Biochemist: An aspartate on a loop of LexA, the bacterial SOS repressor, sits among the hydrogen-bond donors of an antibody Fv. These are the sequences, numbered sequentially along each chain.

Target: MPGRKRGLPISAEGVARLGPVGEGGEALWLDRRLFSPRPDYLLRVQGDSMIEDGILDGDLVGVHRTPEARDGQTVVARVDGELTIKRLQRGADRIRLLPRNPAHAPIEVHPGQDFAIEGVYCGLVRRG

Starting Fv: VH: EVQLVESGGGLIQPGGSLRLSCAASGLLLWLQWMSWVRQAPGKGLEWVSVLISGSETYYAGSVKGRFTISRDNSKNTLYLQMNSLRAEDTAVYYCARLLSYYRFDVWGQGTTVTVSS VL: DIQMTQSPSSLSASVGDRVTITCRASQSFDGPVNWYQQKPGKAPKLLIYATDELESGVPSRFSGSGSGTDFTLTISSLQPEDFATYYCQQGDFGLGITFGPGTKVDIK

Co-folded model of the target and the binder:
Amino acid sequence: MPGRKRGLPISAEGVARLGPVGEGGEALWLDRRLFSPRPDYLLRVQGDSMIEDGILDGDLVGVHRTPEARDGQTVVARVDGELTIKRLQRGADRIRLLPRNPAHAPIEVHPGQDFAIEGVYCGLVRRG
Amino acid sequence: EVQLVESGGGLIQPGGSLRLSCAASGLLLWLQWMSWVRQAPGKGLEWVSVLISGSETYYAGSVKGRFTISRDNSKNTLYLQMNSLRAEDTAVYYCARLLSYYRFDVWGQGTTVTVSS
Amino acid sequence: DIQMTQSPSSLSASVGDRVTITCRASQSFDGPVNWYQQKPGKAPKLLIYATDELESGVPSRFSGSGSGTDFTLTISSLQPEDFATYYCQQGDFGLGITFGPGTKVDIK
């Protein structure tokens, strides 16, 4: 019905601060109801660390900004200043960021490290 | 039960420095987005600062360059270092947890900072 | 930065009245609006987040709505304990976090 379709812009400003996204990226108008949870922005994927979860280089992933993530969720996290997309493994007193590609090694996260969960993965848009 | 307890407020002269502390229980601060929000006497709420991580912090324009937000994970304590204090910094300072949709769901009871001669 | 205004700045109403408080953003934005209640001498309390989501433990007489630049908080049947000041708030780290100036509700 009219008024249900709202754009979800890809913010070049927001994306540039969170990781590399080509300057050729455009704002896309997407219905947020196609995603779960509701995305706040899109990021362009660079690399292949998540190929076993179907996330490929060049994909646009929806991200819901939140510090709250459960074990097993795919998250956007910052570790020592570097942004990454990984599967969260939350153990007793430890956090690991798991790639979904055997060619990549897990990242061990410690309480003294510069770390934050910046959001959770909502789904993706792939052209082509 | 989550509790945030602020301390370190007091009377200070203009140009002085003060460090506020926020001790947390019932949550691990290194896993949280944390913030300071202040309220001048008889006035509304004003956001001051947010800490996402040690390398990702944000400040209101009125305090940028003078205030520094930080945390000590071993003490589960958030800090606000306030330098070059001015009379307009007089307020109750609240520590608060920030969640999705940029909502502040848990607040301390505040600590009072008075900047006057 | 997005400025938030609130209307009215204060009001008086009787127990049982329907009260509506309006918050207006200086520009349209994608982020939602949150609402807080503050009683004298106390810290603020979250009531509504994401424009229309009721925070756990908040009475169902509180509701929120809005989009674009105009957002409302409604109290469907005012109670004596609702004497307080109400603040709207928006947030986006790129745009800043901003509270409205507050609306004081006095019970007559």
């Amino acid at each position: 019905m009219p008024g249900r379709k709202r754009g979800l812009p890809i913010s070049a400003e927001g994306v540039a601060r969170l990781g590399p996204v080509g300057e050729g990226g455009e704002a896309l108008w997407l219905d947020r109801r196609l995603f779960s949870p509701r995305p706040d922005y899109l990021l362009r994927v660079q690399g292949d660390s998540m190929i076993e979860d179907g996330i490929l280089d060049g994909d646009l992933v929806g991200v819901h900004r939140t510090p709250e993530a459960r074990d097993g969720q795919t998250v956007v996290a910052r570790v020592d200043g570097e942004l990454t997309i990984k599967r969260l493994q939350r153990g007793a007193d430890r956090i690991r960021l798991l790639p979904r590609n055997p060619a990549h090694a897990p990242i061990e996260v410690h309480p003294g490290q510069d770390f934050a969960i910046e959001g959770v993965y909502c789904g993706l848009v792939r052209r082509g | 039960e989550v509790q945030l307890v602020e301390s370190g407020g007091g009377l200070i002269q203009p140009g002085g420095s003060l460090r506020l502390s926020c001790a947390a229980s019932g949550l691990l601060l290194w896993l949280q987005w944390m913030s300071w929000v202040r309220q001048a006497p008889g006035k509304g709420l004003e956001w001051v600062s947010v800490l996402i991580s040690g390398s990702e912090t944000y400040y209101a324009g009125s305090v940028k360059g003078r205030f520094t937000i930080s945390r000590d994970n071993s003490k589960n304590t958030l800090y606000l270092q306030m330098n070059s204090l001015r009379a307009e910094d007089t307020a109750v300072y609240y520590c608060a947890r920030l969640l999705s949709y940029y909502r502040f769901d848990v607040w301390g009871q505040g600590t009072t900072v008075t900047v006057s001669s | 930065d997005i400025q938030m205004t609130q209307s009215p700045s204060s009001l008086s109403a009787s127990v049982g009245d329907r009260v509506t408080i309006t918050c207006r953003a200086s520009q349209s934005f994608d982020g939602p609006v949150n609402w807080y209640q503050q009683k004298p001498g106390k810290a603020p309390k979250l009531l509504i987040y994401a424009t229309d989501e009721l925070e756990s433990g908040v009475p169902s007489r509180f509701s929120g709505s809005g989009s674009g630049t105009d957002f409302t908080l409604t109290i469907s049947s005012l109670q004596p304990e609702d004497f307080a000041t109400y603040y709207c708030q928006q947030g986006d780290f790129g745009l800043g976090i901003t509270f409205g100036p507050g609306t004081k509700v006095d019970i007559k």

How do they meet?

Structural biologist: That aspartate is Asp114, held by heavy-chain (HC) loop CDR-H2. HC Trp30 lies against Pro111 and Phe115, HC Trp33 against Arg65, Pro67 and Glu118. LC marks the light chain, and untagged residues are LexA's. Every structure is computed, and every effect comes from comparing predicted interfaces, with nothing measured. Each step mutates the parent, the best design so far.

Biochemist: HC Ser53 hydrogen-bonds to Asp114, and HC Glu56 forms salt bridges with Arg65 and Arg78. Should threonine in place of Ser53, with serine in place of Glu56, enhance or reduce affinity?

Structural biologist: A large reduction is expected, and no reliable pose emerges. Threonine's methyl may crowd the site, or the arginines may need their acidic partner.

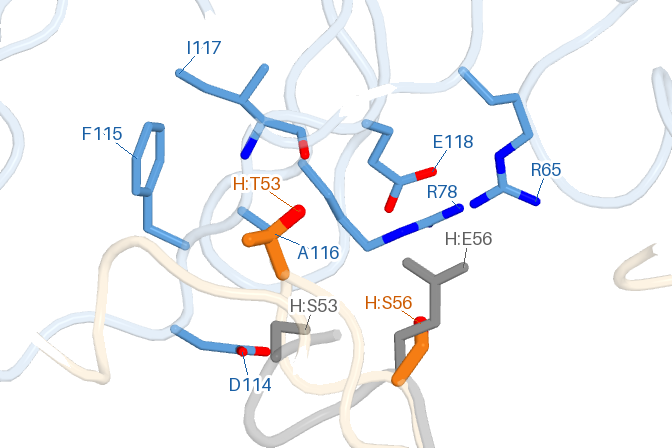
HC Thr53 and Ser56 near Arg65, Arg78 and Asp114, with old side chains gray, new ones orange and target residues blue. Here and below, any dashes link polar atoms that lie close in one sampled model; only those that persist from model to model count as bonds in the text.

Biochemist: HC Leu31 grazes Pro67, Arg90, Ile95 and Phe115, while the HC Gly54 backbone bonds to Asp114. Is lysine in place of Leu31, with valine in place of Gly54, beneficial?

Structural biologist: No, it is predicted to be highly detrimental, leaving the docking uncertain. Lysine may be uncomfortable near hydrophobic residues and an arginine, but valine could contribute.

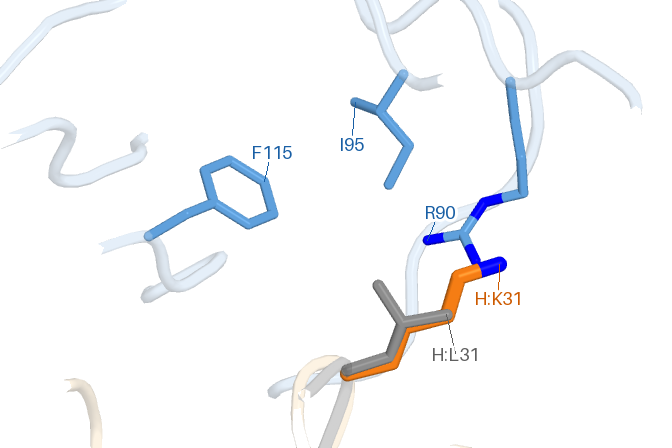
HC Lys31 with Arg90, Ile95 and Phe115.

Biochemist: HC Tyr102, in CDR-H3, only brushes Arg65. Does valine in place of Tyr102 raise, lower or preserve binding?

Structural biologist: It lowers predicted binding sharply, and the model cannot place the Fv with confidence. So light a contact doesn't explain that.

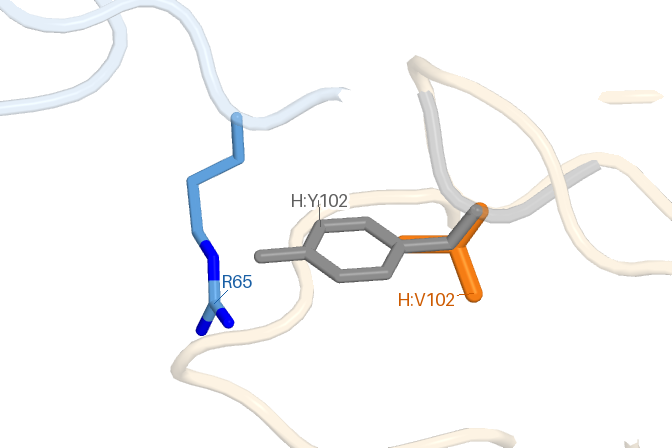
HC Val102 beside Arg65.

Biochemist: Take isoleucine in place of HC Gly54, whose backbone bonds to Asp114, and aspartate in place of LC Gly94, which has no stable contact. Enhancing or reducing?

Structural biologist: Expected to be enhancing, and this becomes the parent. HC Ile54 keeps the backbone bond and adds side-chain packing against Asp114, while LC Asp94 forms a salt bridge with Arg4. Either could account for the gain. Since a branched residue fits at HC 54, the lysine looks the likelier problem in the earlier pair.

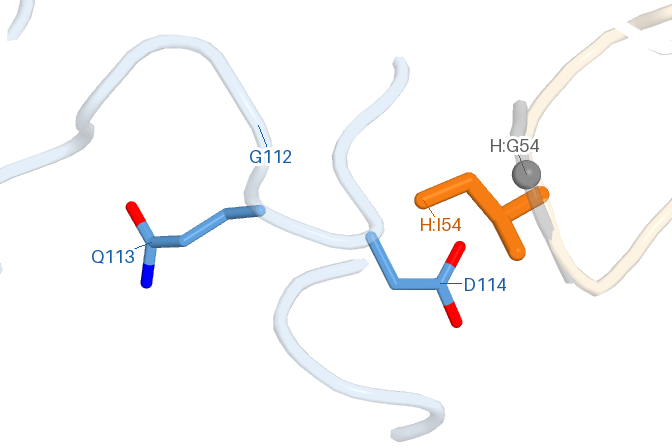
HC Ile54 beside Gly112, Gln113 and Asp114.

Biochemist: HC Ile52 skims Arg65, Phe115, Ala116 and Glu118, and HC Leu98 skims Pro67. Would proline in place of Ile52, plus phenylalanine in place of Leu98, help engagement?

Structural biologist: No, the prediction is far worse, with no trustworthy pose. Proline could distort CDR-H2, or the aromatic ring could crowd CDR-H3.

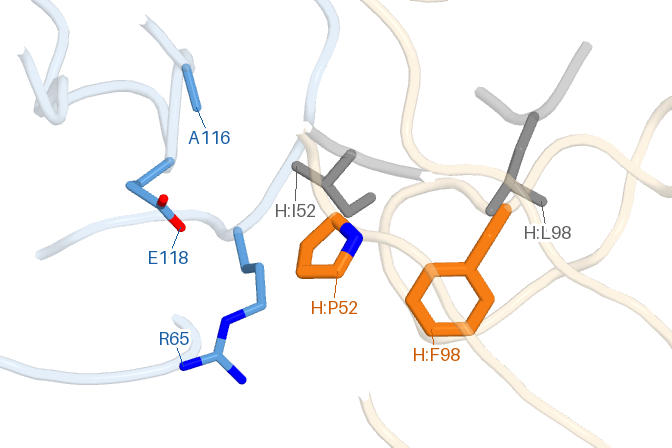
HC Pro52 and Phe98 with Arg65, Ala116 and Glu118.

Biochemist: HC Ser55 bonds to Asp114 through backbone and side chain, and LC Ser28 has no lasting contact. Which way does binding go with tyrosine in place of Ser55 and alanine in place of Ser28?

Structural biologist: Down, in the model. HC Tyr55 rests against Asp114 without the hydrogen bonds, and a new contact between HC Tyr58 and Pro2 doesn't compensate. LC Ala28 stays out of contact, so I suspect the lost bonds.

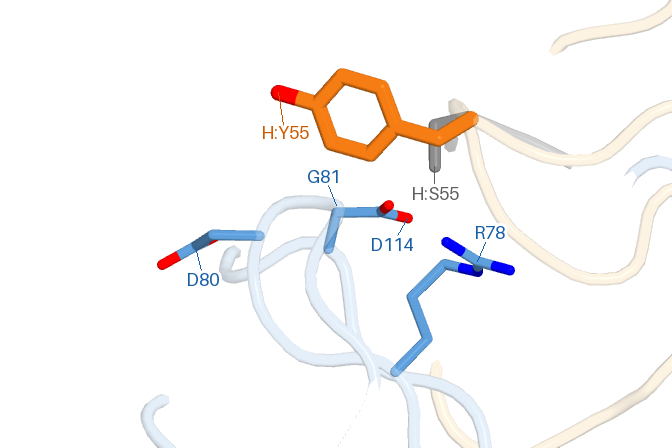
HC Tyr55 among Arg78, Gly81 and Asp114.

Biochemist: What is expected for affinity with tyrosine alone in place of HC Ser53, another donor to Asp114?

Structural biologist: A steep fall, with no convincing complex. A bulky ring probably cannot fit where the small serine presents its hydroxyl.

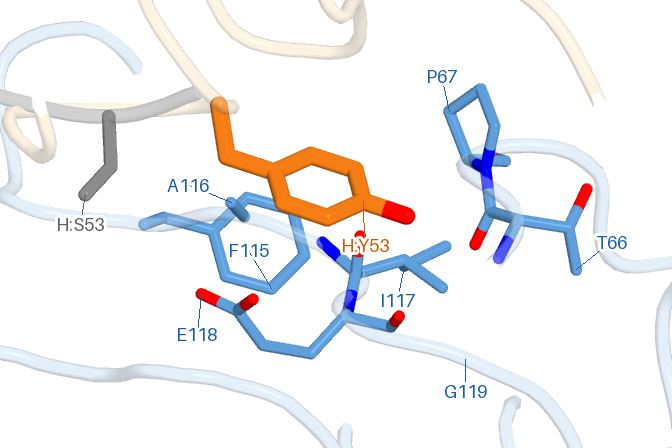
HC Tyr53 near Pro67 and the stretch from Phe115 to Gly119.

Biochemist: HC Tyr102 touches Arg65 lightly, and LC Asp94 pairs with Arg4. Can phenylalanine in place of Tyr102, with leucine in place of Asp94, be called beneficial?

Structural biologist: No, it is modelled as detrimental. Neither new residue holds a contact, although HC Ser100 gains a backbone bond to Glu68 and LC Asp30 meets Arg32. The missing salt bridge is a plausible cause, but the missing tyrosine hydroxyl could matter too.

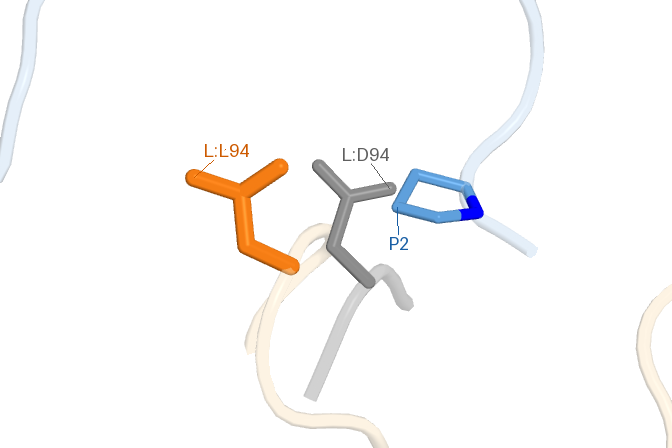
LC Leu94 with Pro2.

Biochemist: Consider leucine in place of HC Ile52, a light contact near Ala116 and Glu118, and aspartate in place of HC Ser55, a donor to Asp114. Is binding raised, lowered or preserved?

Structural biologist: Greatly lowered, by prediction. HC Asp55 puts negative charge next to Asp114, and HC Ser53 loses its bond there too. HC Leu52 no longer reaches Phe115 or Glu118, and HC Trp33 loses its hydrogen bond to the Ile117 backbone. Repulsion and altered packing may both contribute.

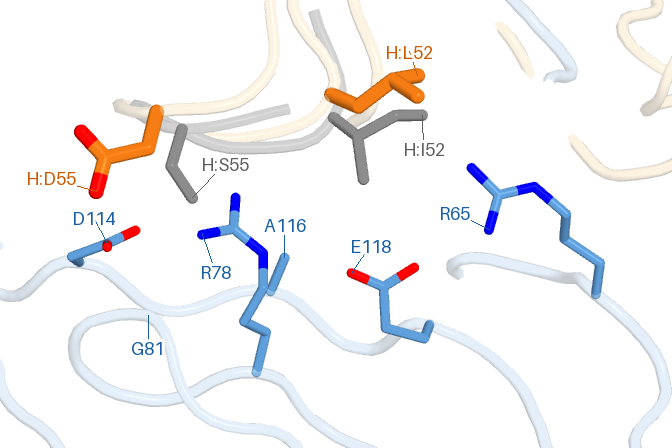
HC Asp55 and Leu52 with Arg65, Asp114, Ala116 and Glu118.

Biochemist: HC Leu98 makes only glancing contact with Pro67. Should glutamate in place of Leu98 enhance or reduce affinity?

Structural biologist: It is expected to enhance it, and this is the new parent. HC Glu98 forms a salt bridge with Arg65. HC Glu56 gives up that arginine and settles against Arg78, HC Ile52 packs against Glu118, and HC Trp30 reaches Gly112, though HC Arg103 loses a salt bridge with Glu68. Giving each of the two arginines its own carboxylate probably explains the gain.

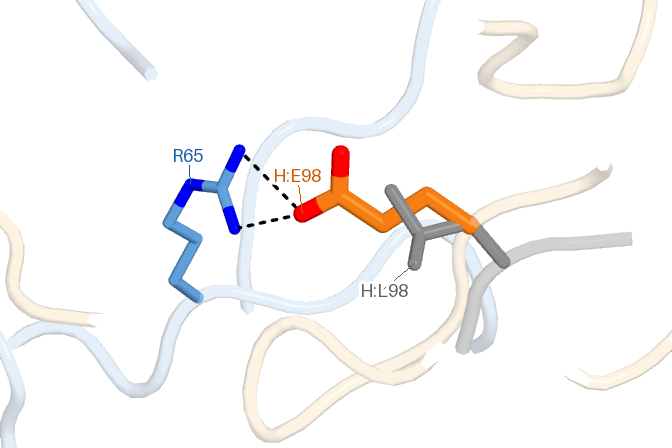
HC Glu98 with Arg65.

Biochemist: In this parent HC Tyr102 lies against Arg65. Is valine in place of Tyr102 beneficial here?

Structural biologist: No, it is predicted to be inconsequential, so the parent stays. Valine just grazes Arg65, LC Phe93 moves against that arginine, and some packing by HC Trp30, Leu31 and Ile52 goes. The same mutation was very costly earlier, so perhaps the mutations gained since make the ring dispensable.

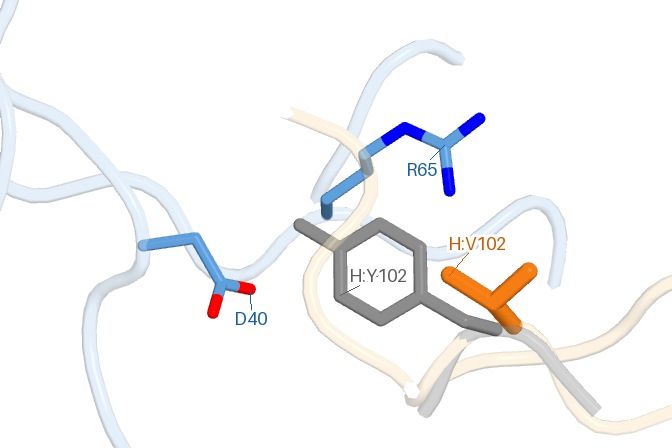
HC Val102 with Asp40 and Arg65.

Biochemist: HC Ser55 still bonds to Asp114, and HC Leu99 leans on Glu68. What do tryptophan in place of Ser55 and valine in place of Leu99 do to binding?

Structural biologist: They lower it severely in the prediction, and the pose becomes unreliable. Tryptophan may be too large beside Asp114, though the shorter valine could share the blame.

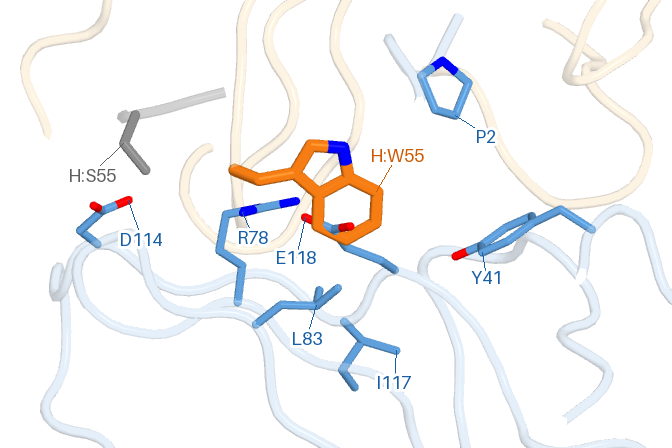
HC Trp55 near Arg78, Leu83 and Asp114.

Biochemist: HC Leu31 now sits against Phe115. Is valine in place of Leu31, with proline in place of the Asp114 donor HC Ser55, enhancing or reducing?

Structural biologist: Expected to be reducing. HC Val31 falls out of contact. HC Pro55 touches Asp114 but has neither hydroxyl nor backbone NH to donate, and HC Ser53 also loses its bond. Either loss could outweigh the new hydrogen bond from HC Tyr102 to Asp40.

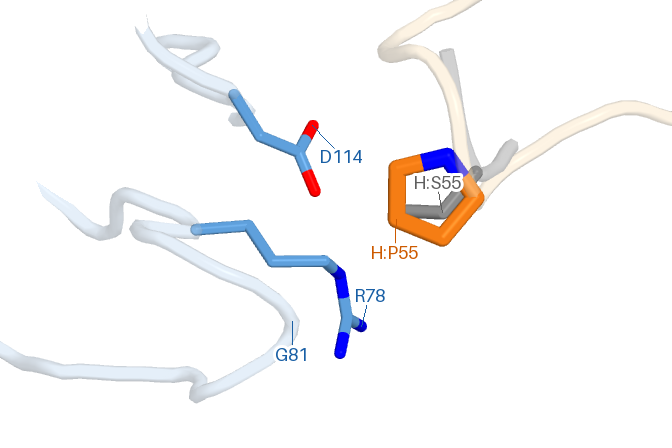
HC Pro55 beside Arg78, Gly81 and Asp114.

Biochemist: HC Ile52 is nestled against Glu118. Does threonine in place of Ile52 benefit engagement?

Structural biologist: No, it is computed to be very harmful, with no dependable pose. Threonine keeps the branching but is smaller and polar, so hydrophobic bulk seems to matter.

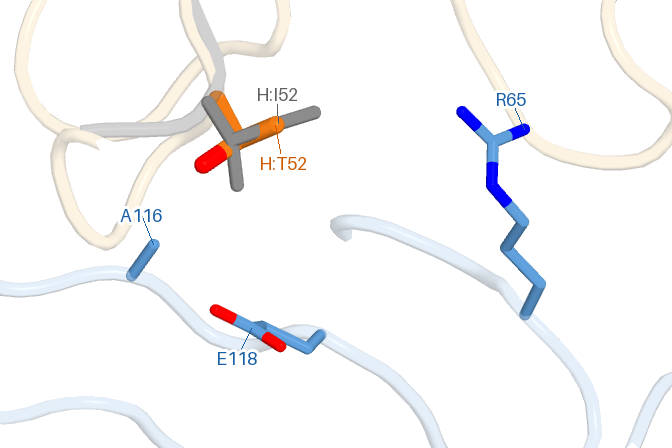
HC Thr52 with Arg65, Ala116 and Glu118.

Biochemist: HC Ser100 contacts Thr66, and LC Phe93 lies against Gly7, Pro9 and Tyr41. Do leucine in place of Ser100 and methionine in place of Phe93 raise, lower or preserve binding?

Structural biologist: They lower predicted binding heavily, leaving the arrangement in doubt. Leucine may crowd Thr66, or flexible methionine may be a poor substitute for a flat ring.

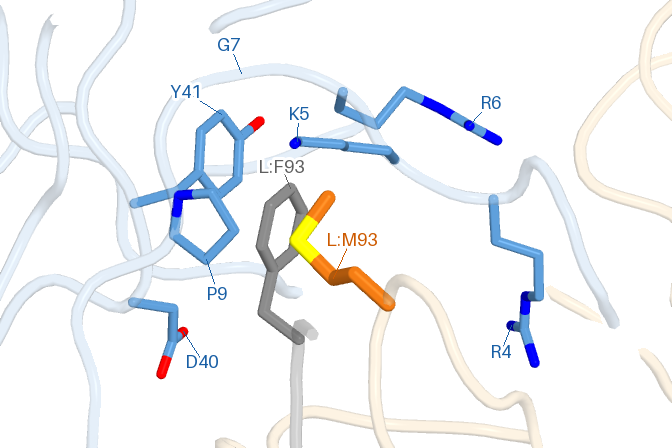
LC Met93 near Gly7, Pro9 and Tyr41.

Biochemist: What about affinity with glycine in place of HC Ile52, which meets Glu118, and leucine in place of HC Glu98, the partner of Arg65?

Structural biologist: A large drop is expected, with no settled pose. Leucine undoes an earlier gain, but designs with HC Leu98 did dock, so the glycine probably adds damage by leaving a gap or loosening the loop.

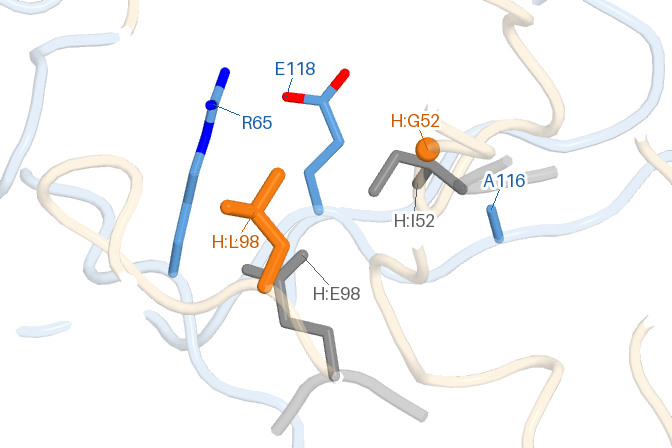
HC Gly52 and Leu98 with Arg65, Ala116 and Glu118.

Biochemist: And is serine in place of HC Ile52 beneficial, changing only that neighbor of Glu118?

Structural biologist: No, it is predicted to be strongly detrimental, again without a credible pose. As with threonine, a hydroxyl apparently cannot replace the nonpolar packing.

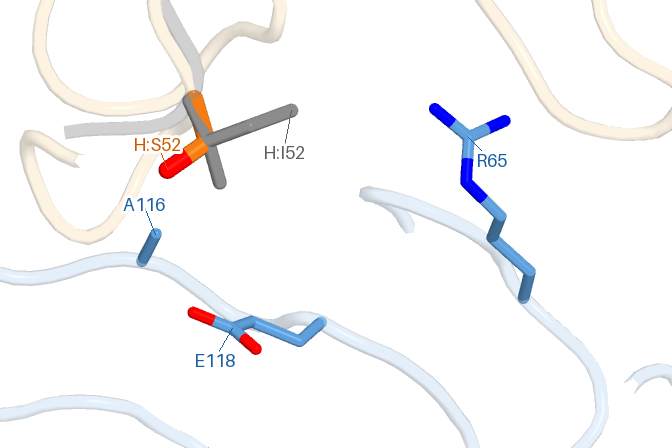
HC Ser52 with Arg65, Ala116 and Glu118.

Biochemist: Which design comes out best?

Structural biologist: The one carrying HC Ile54, HC Glu98 and LC Asp94. It is predicted to bind far better than the start, with a confident interface.

Best Fv: VH: EVQLVESGGGLIQPGGSLRLSCAASGLLLWLQWMSWVRQAPGKGLEWVSVLISISETYYAGSVKGRFTISRDNSKNTLYLQMNSLRAEDTAVYYCARELSYYRFDVWGQGTTVTVSS VL: DIQMTQSPSSLSASVGDRVTITCRASQSFDGPVNWYQQKPGKAPKLLIYATDELESGVPSRFSGSGSGTDFTLTISSLQPEDFATYYCQQGDFDLGITFGPGTKVDIK

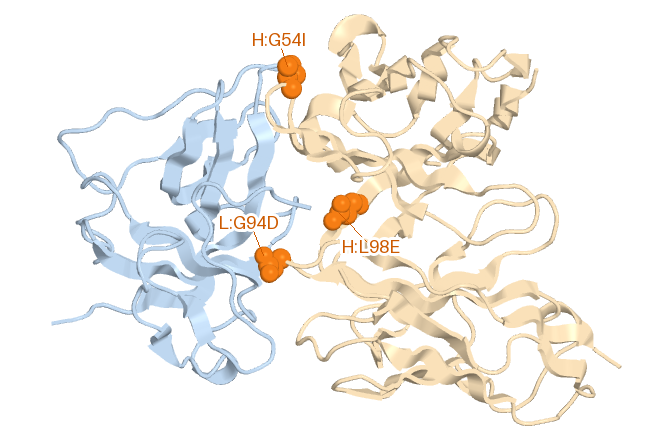
The whole complex, with LexA pale blue, the Fv pale orange and side chains that differ from the start as orange spheres.

Biochemist: So what does this surface want from a binder?

Structural biologist: The predictions favor small hydrogen-bond donors around Asp114, namely serines at HC 53 and 55, with isoleucine fitting between them. They favor acids facing the arginines: HC Glu98 at Arg65, HC Glu56 at Arg78, and LC Asp30 at Arg32 and Arg38. LC Asp94 is less certain, since it never changes alone and ends up against Pro9 without its Arg4 salt bridge.

They also favor nonpolar packing, with isoleucine at HC 52 beside Glu118. HC Trp30 and Leu31 cover Phe115, HC Trp33 spans Arg65 to Pro67, and LC Phe93 meets Pro9 and Tyr41, though none of these is tested singly. HC 102 accepts valine only in the later parent.

They argue against small polar residues at HC 52 and a large ring at HC 53. On the weaker evidence of paired mutations, they also discourage bulk, proline or negative charge at HC 55, next to Asp114.